# Along the edge of a strand: a minibinder for a UPF0102 protein

The starting design is a 91-residue minibinder that lays its first strand alongside a strand of its target, the UPF0102 protein DCR49_06690 from a Delongbacteria bacterium. Every structure and binding outcome described here is a computational prediction, not a measurement.

Target sequence: MVTSKTDNKKTGNMGEDIAAQFLEDKGFRIIQRNFRYSTFGEIDIIAKQNEYLVFIEVKTYKTEEFGEPFLLVNRKKQEKIRKLAQIFMLQKKITDIDCRFDVIGIKIGKGDLGNLINHIDNAF

Starting design: MPGPEGTVHRFFIGGAEISVRERDREFNYYEIEVRVPNGTVYEFELKDGRIKLLSKPPITPENREFVKLALRVAASNVLDPEVVRRFIARL

Binder residues R10, F12 and G14 form backbone hydrogen bonds with target H119, I117 and L113, respectively. Their neighbors F11 and I13 face a largely hydrophobic target surface that includes F70, L113 and L116, which the binder's first helix also covers.

All replacements are in the binder. Each variant is built on, and compared with, the best design so far, called the reference.

## The first helix and the paired strand

What does V73I do in the first helix?

Result: It scores above the starting design and becomes the reference. Both side chains rest against target L116, and isoleucine's extra carbon probably fills that hydrophobic contact more fully.

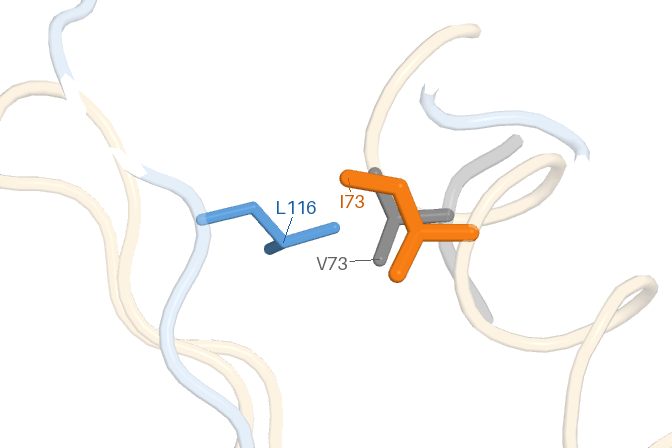
V73I beside target L116, with the old side chain gray, the new one orange and the target blue. The close-ups each come from a single predicted structure, whose polar contacts are dashed; some don't hold up in repeat predictions, and the text doesn't count them.

How does H9E+R10E+F11I fare on the first strand?

Result: The variant scores below the reference. Previously, R10 formed a salt bridge with target D121 while F11 lay against target F70 and N118; now the binder cannot be placed reliably. Repulsion between E10 and target D121 is one possible cause.

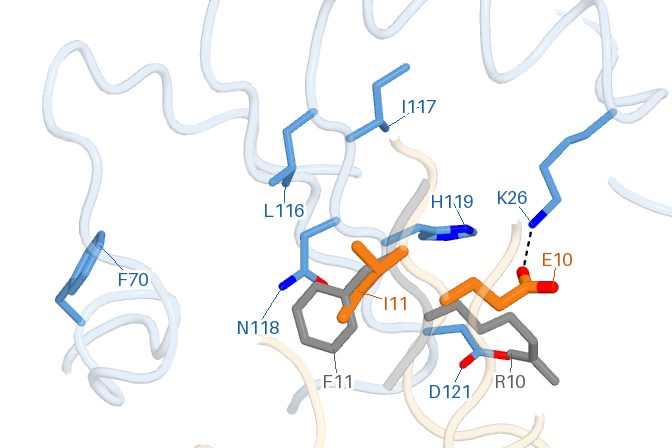
R10E+F11I with target F70, N118, H119 and D121.

What happens with M1Q+F12R, at the N-terminus and in the first strand?

Result: It scores far below the reference, and its placement is uncertain. M1 had no consistent target partner, whereas F12 packed against target F22, K26 and I117. Trading that ring for a charged group is the likelier problem.

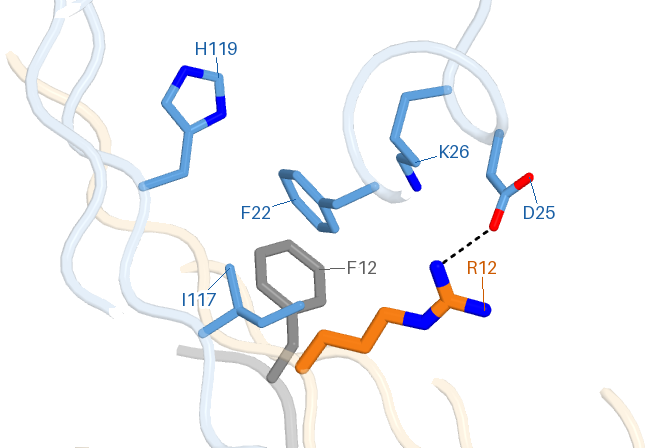
F12R near target F22, K26 and I117.

Does P4G+R10K+F66L, spanning the N-terminal loop, strand and helix, make a difference?

Result: It scores about level with the reference and is not kept. K10 preserves the backbone bonds but loses the salt bridge to target D121, and binder position 66 leaves target L113. Binder N77 gains contact with target P69, so losses and gains may offset each other.

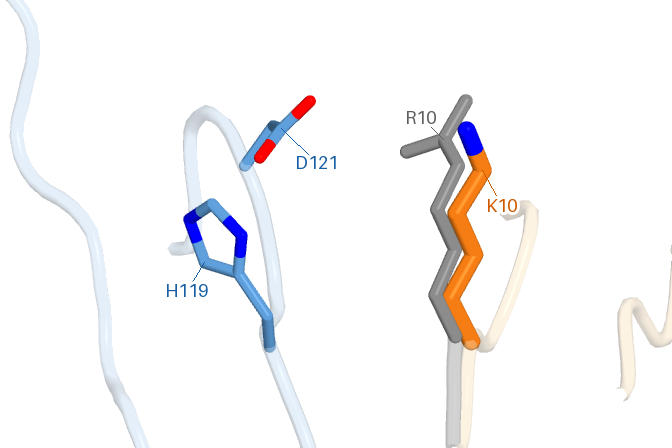
R10K alongside target H119 and D121.

What about G3P+H9Q, in the N-terminal loop and first strand?

Result: This pair scores above the reference and is carried forward. Q9 settles against target I120, which histidine only grazed, and P3 brushes target L72 and A123, although binder N77 stops packing against target F70. Flexible glutamine may fit better, or proline may steady the loop.

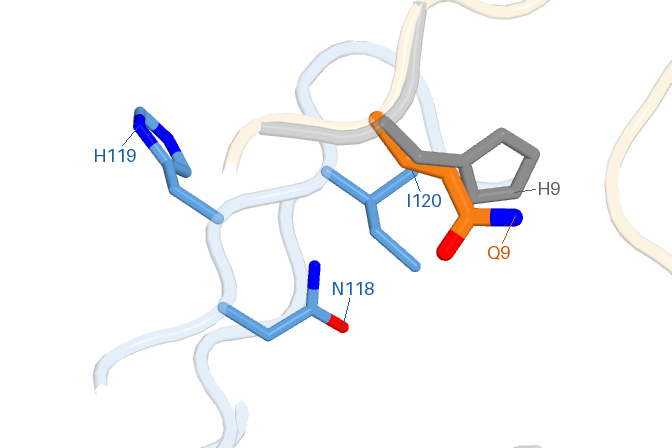
H9Q with target N118, H119 and I120.

## The middle of the strand and its surroundings

How does I13H play out near the end of the first strand?

Result: It scores below the reference. Histidine still meets target L113 and L116 and adds a hydrogen bond to the backbone of target N115. However, binder F66 leaves target L113, and binder N77 loses its bond to target F70. A polar ring in this greasy spot may unsettle the neighboring helix.

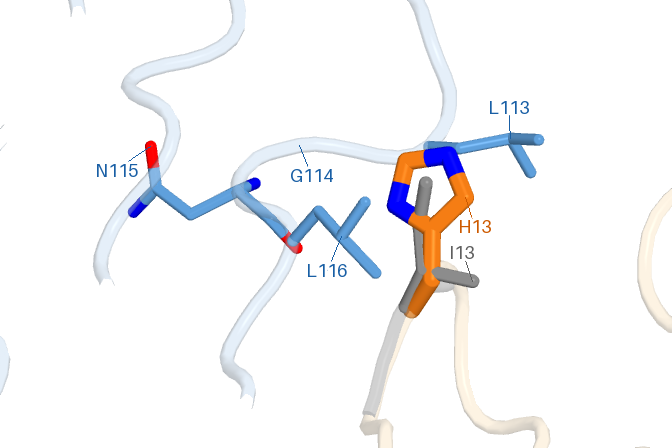
I13H among target L113, N115 and L116.

What comes of R10Y+F11I on the same strand?

Result: The variant scores far below the reference. The binder shifts, with Y10 lying against target F22 and K26 and the salt bridge gone. I11 retains target N118 but misses target F70 and L116, which phenylalanine reached. Either replacement could drive the rearrangement.

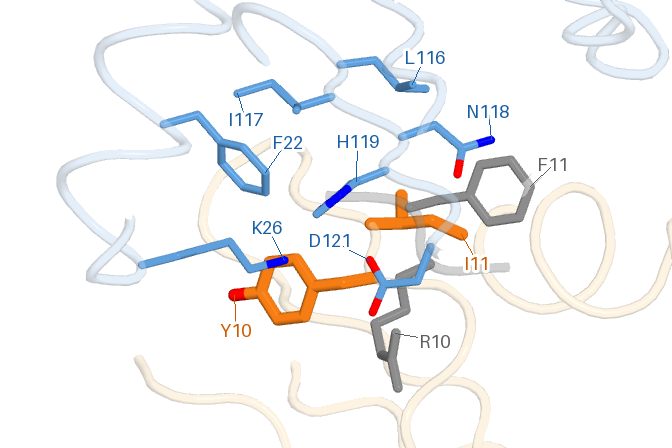
R10Y+F11I with target F22, K26, N118 and D121.

Where does P4A+L69G, in the N-terminal loop and first helix, land?

Result: It scores far below the reference, with no dependable binding position. P4 had rested on target A123, and L69 had lightly touched target F66 and L113. These contacts are modest, so a floppier loop or a helix weakened by glycine may also contribute.

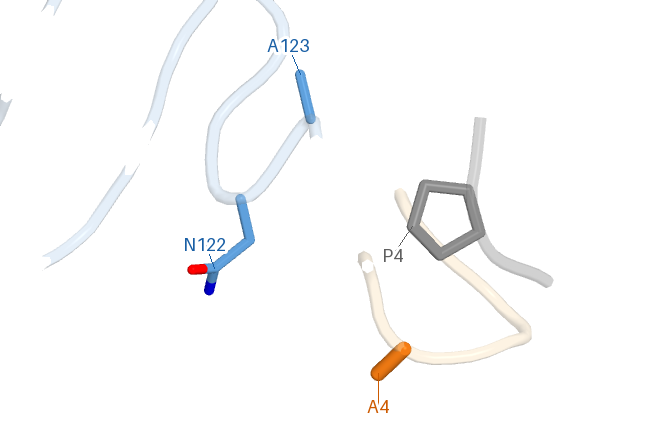
P4A overlaid on the reference's pose, near target N122 and A123.

What does F12N do by itself?

Result: This replacement scores below the reference. Asparagine keeps the backbone bond to target I117 and contact with target F22, but no longer packs against target K26 or I117. Binder R10 and N77 each lose a hydrogen bond too. A small polar side chain apparently covers too little of this patch.

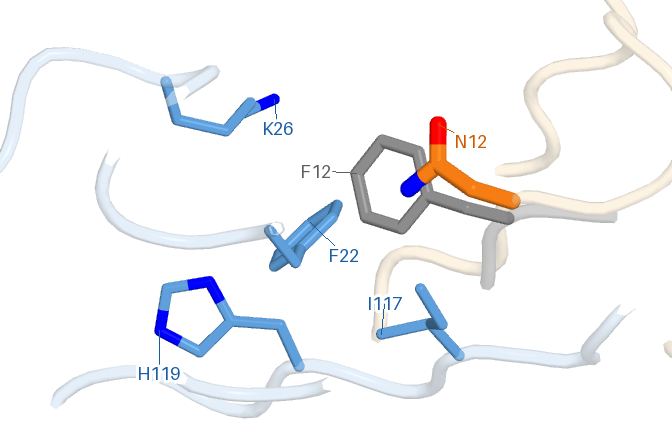
F12N facing target F22, K26 and I117.

How does F11Y+I13V+L69F fare across the strand and helix?

Result: The trio scores far below the reference. Y11 loses target F70, which binder Q9 now touches, and binder N77 loses its bond to that residue. V13 keeps its partners, and F69 presses against target L113. Even conservative replacements seem able, together, to disturb the fit.

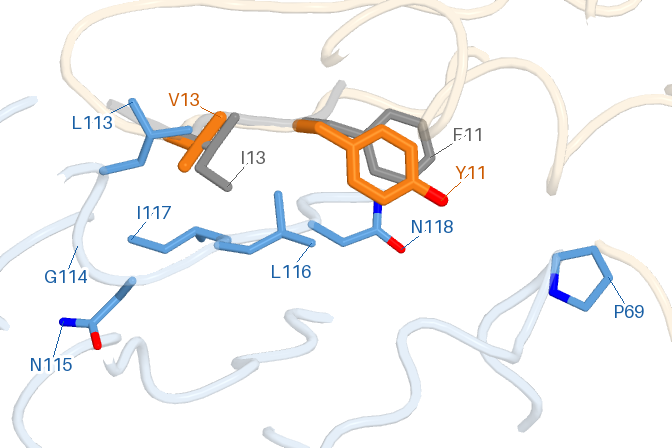
F11Y+I13V with target L113, L116 and N118.

What about Q9R+F12Y+G14F, running from the strand into the following loop?

Result: It scores far below the reference, and no convincing complex emerges. Q9 had contacted target I120, and G14 had bonded to the backbone of target L113. Glycine allows turns that phenylalanine resists, making G14F a plausible but unproven cause.

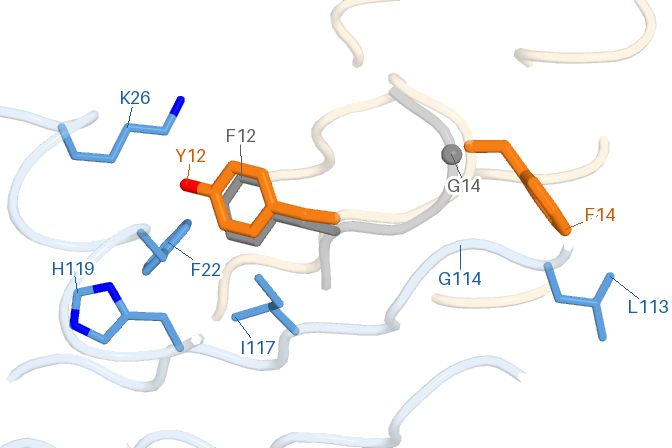
F12Y+G14F near target F22, K26, L113 and I117.

And V8P+F12Y+L53K, in the first and fifth strands?

Result: This combination scores below the reference. Y12 holds target F22 and I117 but not K26, P8 loses valine's light contact with target H119 and D121, and position 53 stays off the interface. Proline lacks a backbone NH and may distort the strand.

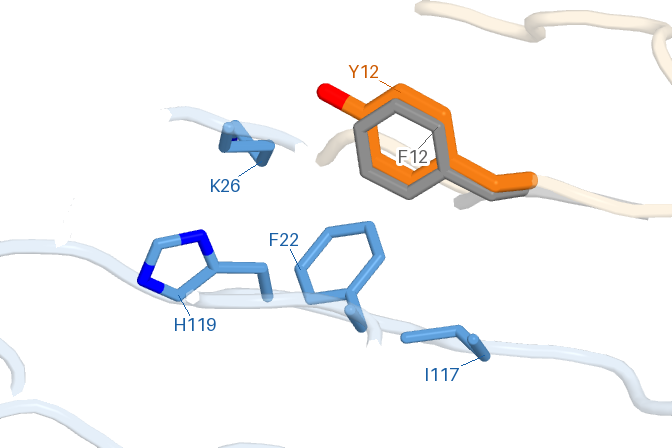
F12Y beside target F22, K26 and I117.

What happens with F12Y+A16I+A75G, involving the first two strands and the helix?

Result: It scores above the reference, and all three replacements stay. Y12 keeps all of phenylalanine's partners, neither I16 nor G75 steadily touches the target, and binder F66 loses target L113. The contacts do not explain the gain, but tyrosine evidently can fit here.

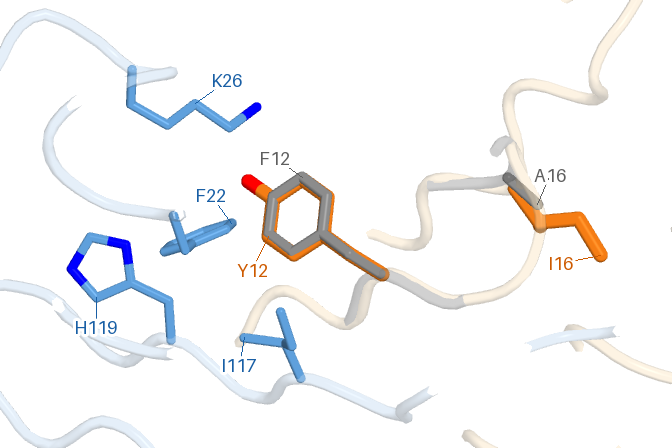
F12Y+A16I with target F22, K26, I117 and H119.

## The loops and the end of the helix

How does P4A+G14E fare in the loops flanking the first strand?

Result: The pair scores far below the reference. A4 lets go of target A123, and E14 bonds to the backbone of target G114 in place of glycine's bond to target L113. Binder Q9 also loses target I120, suggesting disruption at both ends of the strand.

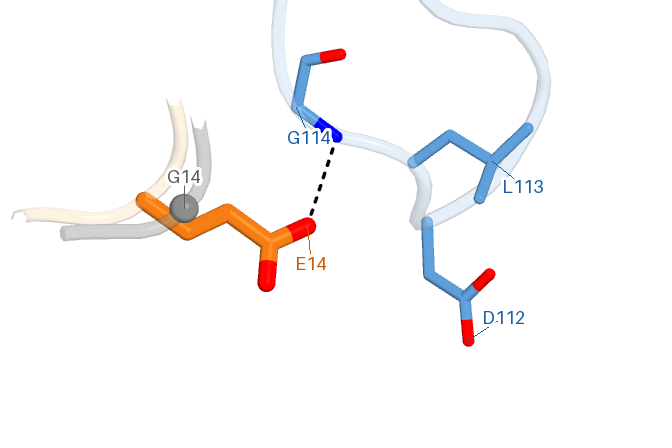
G14E next to target D112, L113 and G114.

What does V8T+S76A, in the strand and helix, bring?

Result: It scores above the reference and takes its place. A76 sits against target G67, whereas serine only skimmed target P69, and T8 remains peripheral. Alanine favors helices and may nestle well against glycine, though its effect is not isolated.

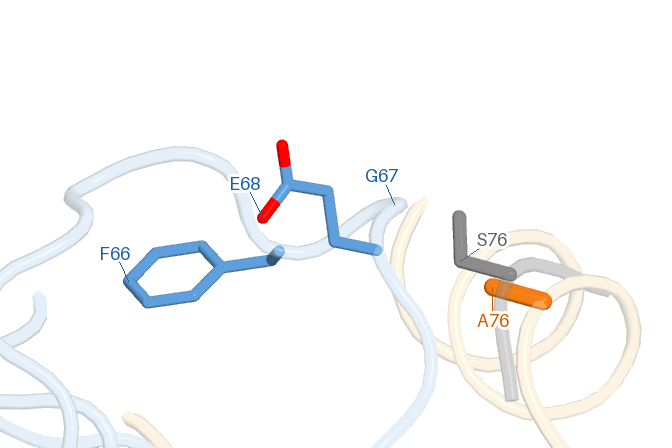
S76A near target F66, G67 and E68.

What if Q9H+P57E+I73V+N77Q restores two starting residues while changing a loop and the helix?

Result: The variant scores far below the reference. Q77 bonds to the backbones of target F66, E68 and F70, where asparagine reached only F70. But H9 scarcely reaches target I120, V73 undoes an earlier gain beside target L116, and E57 adds no lasting contact. More hydrogen bonds do not guarantee better predicted binding.

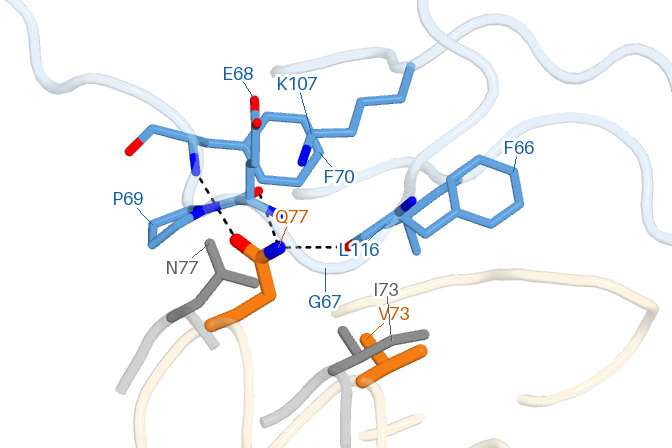
N77Q+I73V with target F66, E68, F70 and L116.

How does M1F+I13D+E17Y+N77W fare across the N-terminus, first two strands and helix?

Result: It scores far below the reference, leaving the binding arrangement uncertain. M1 had touched target R75, E17 had formed a salt bridge with target K26, and N77 had bonded to target F70. Changing any could hurt, as could putting a charge where I13 met target F66, L113 and L116.

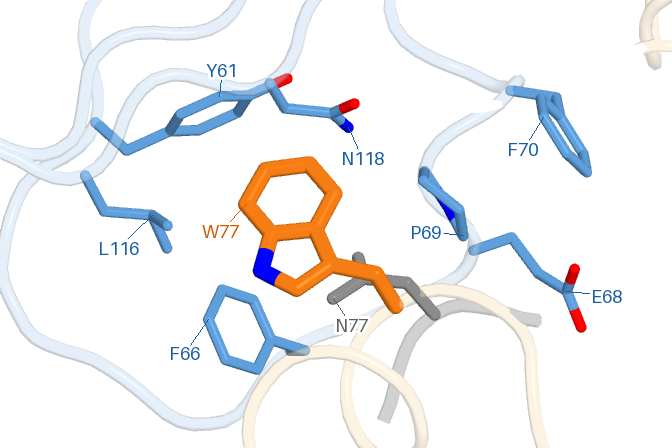
N77W among target F66, E68, P69 and F70.

What about P3L+V34I+V36T+I51L, in the N-terminal loop and the third and fifth strands?

Result: This set scores above the reference and is adopted. P3 packed only against target L72, while L3 also reaches target I120 and A123. Binder P4 and I13 gain contacts with target A123 and N115, respectively. Leucine's reach is a likely contributor, though the other replacements could act through the fold.

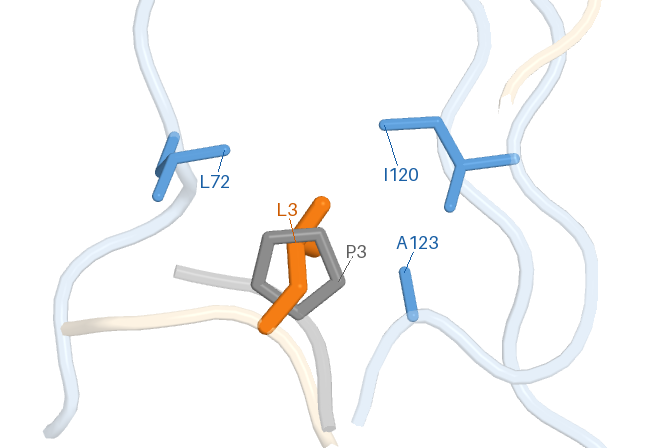
P3L with target L72, I120 and A123.

Where does M1L+T8V+R10M+G14W, in and around the first strand, land?

Result: It scores far below the reference. L1 rests on target R75 and V8 stays peripheral, while M10 forfeits the salt bridge to target D121. W14 lies against target L113 and binder I13 loses that contact, so the bulky ring may crowd its neighbor.

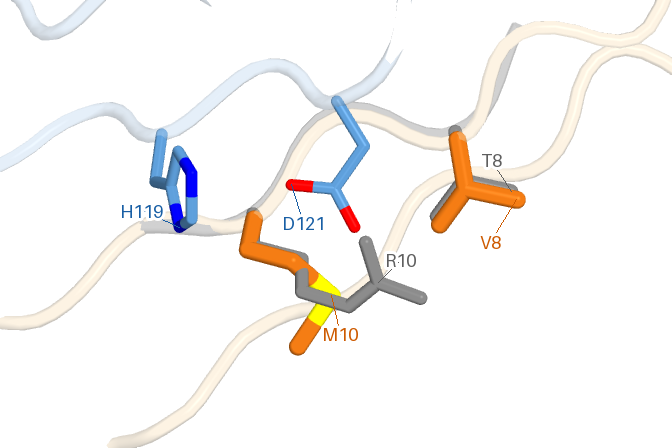
R10M+T8V beside target H119 and D121.

## The whole interface

The best design scores far above the start and has a confidently predicted interface. Relative to the start, it carries G3L+V8T+H9Q+F12Y+A16I+V34I+V36T+I51L+V73I+A75G+S76A.

Final design: MPLPEGTTQRFYIGGIEISVRERDREFNYYEIEIRTPNGTVYEFELKDGRLKLLSKPPITPENREFVKLALRIAGANVLDPEVVRRFIARL

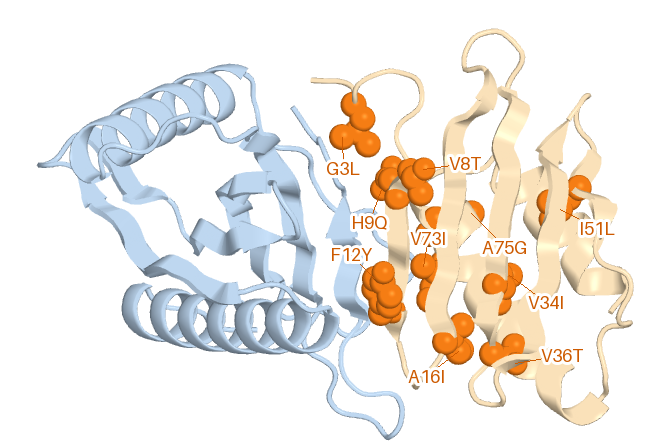
The final complex, with the target pale blue, the binder pale orange and side chains that differ from the start as orange spheres.

The predictions favor a binder strand paired with target H119, I117 and L113 through the backbones of positions 10, 12 and 14. Along it, they favor phenylalanine at 11 against target F70, phenylalanine or tyrosine at 12 over target F22 and K26, isoleucine at 13 against target L113 and L116, and glycine at 14. Binder R10 and E17 add salt bridges to target D121 and K26, although one variant holds level without the first.

In the helix, the clearest preference is isoleucine over valine at 73. The favored designs also have a small alanine at 76 and an asparagine at 77 bonded to the target backbone. Toward the N-terminus, binder L3, P4 and Q9 cover target L72, I120 and A123.

The predictions argue against shrinking position 12 to a polar residue or placing a polar ring at 13. With less certainty, because these replacements came in groups, they also discourage charges at 12 or 13, replacing P4, F11 or G14, and putting proline in the paired strand.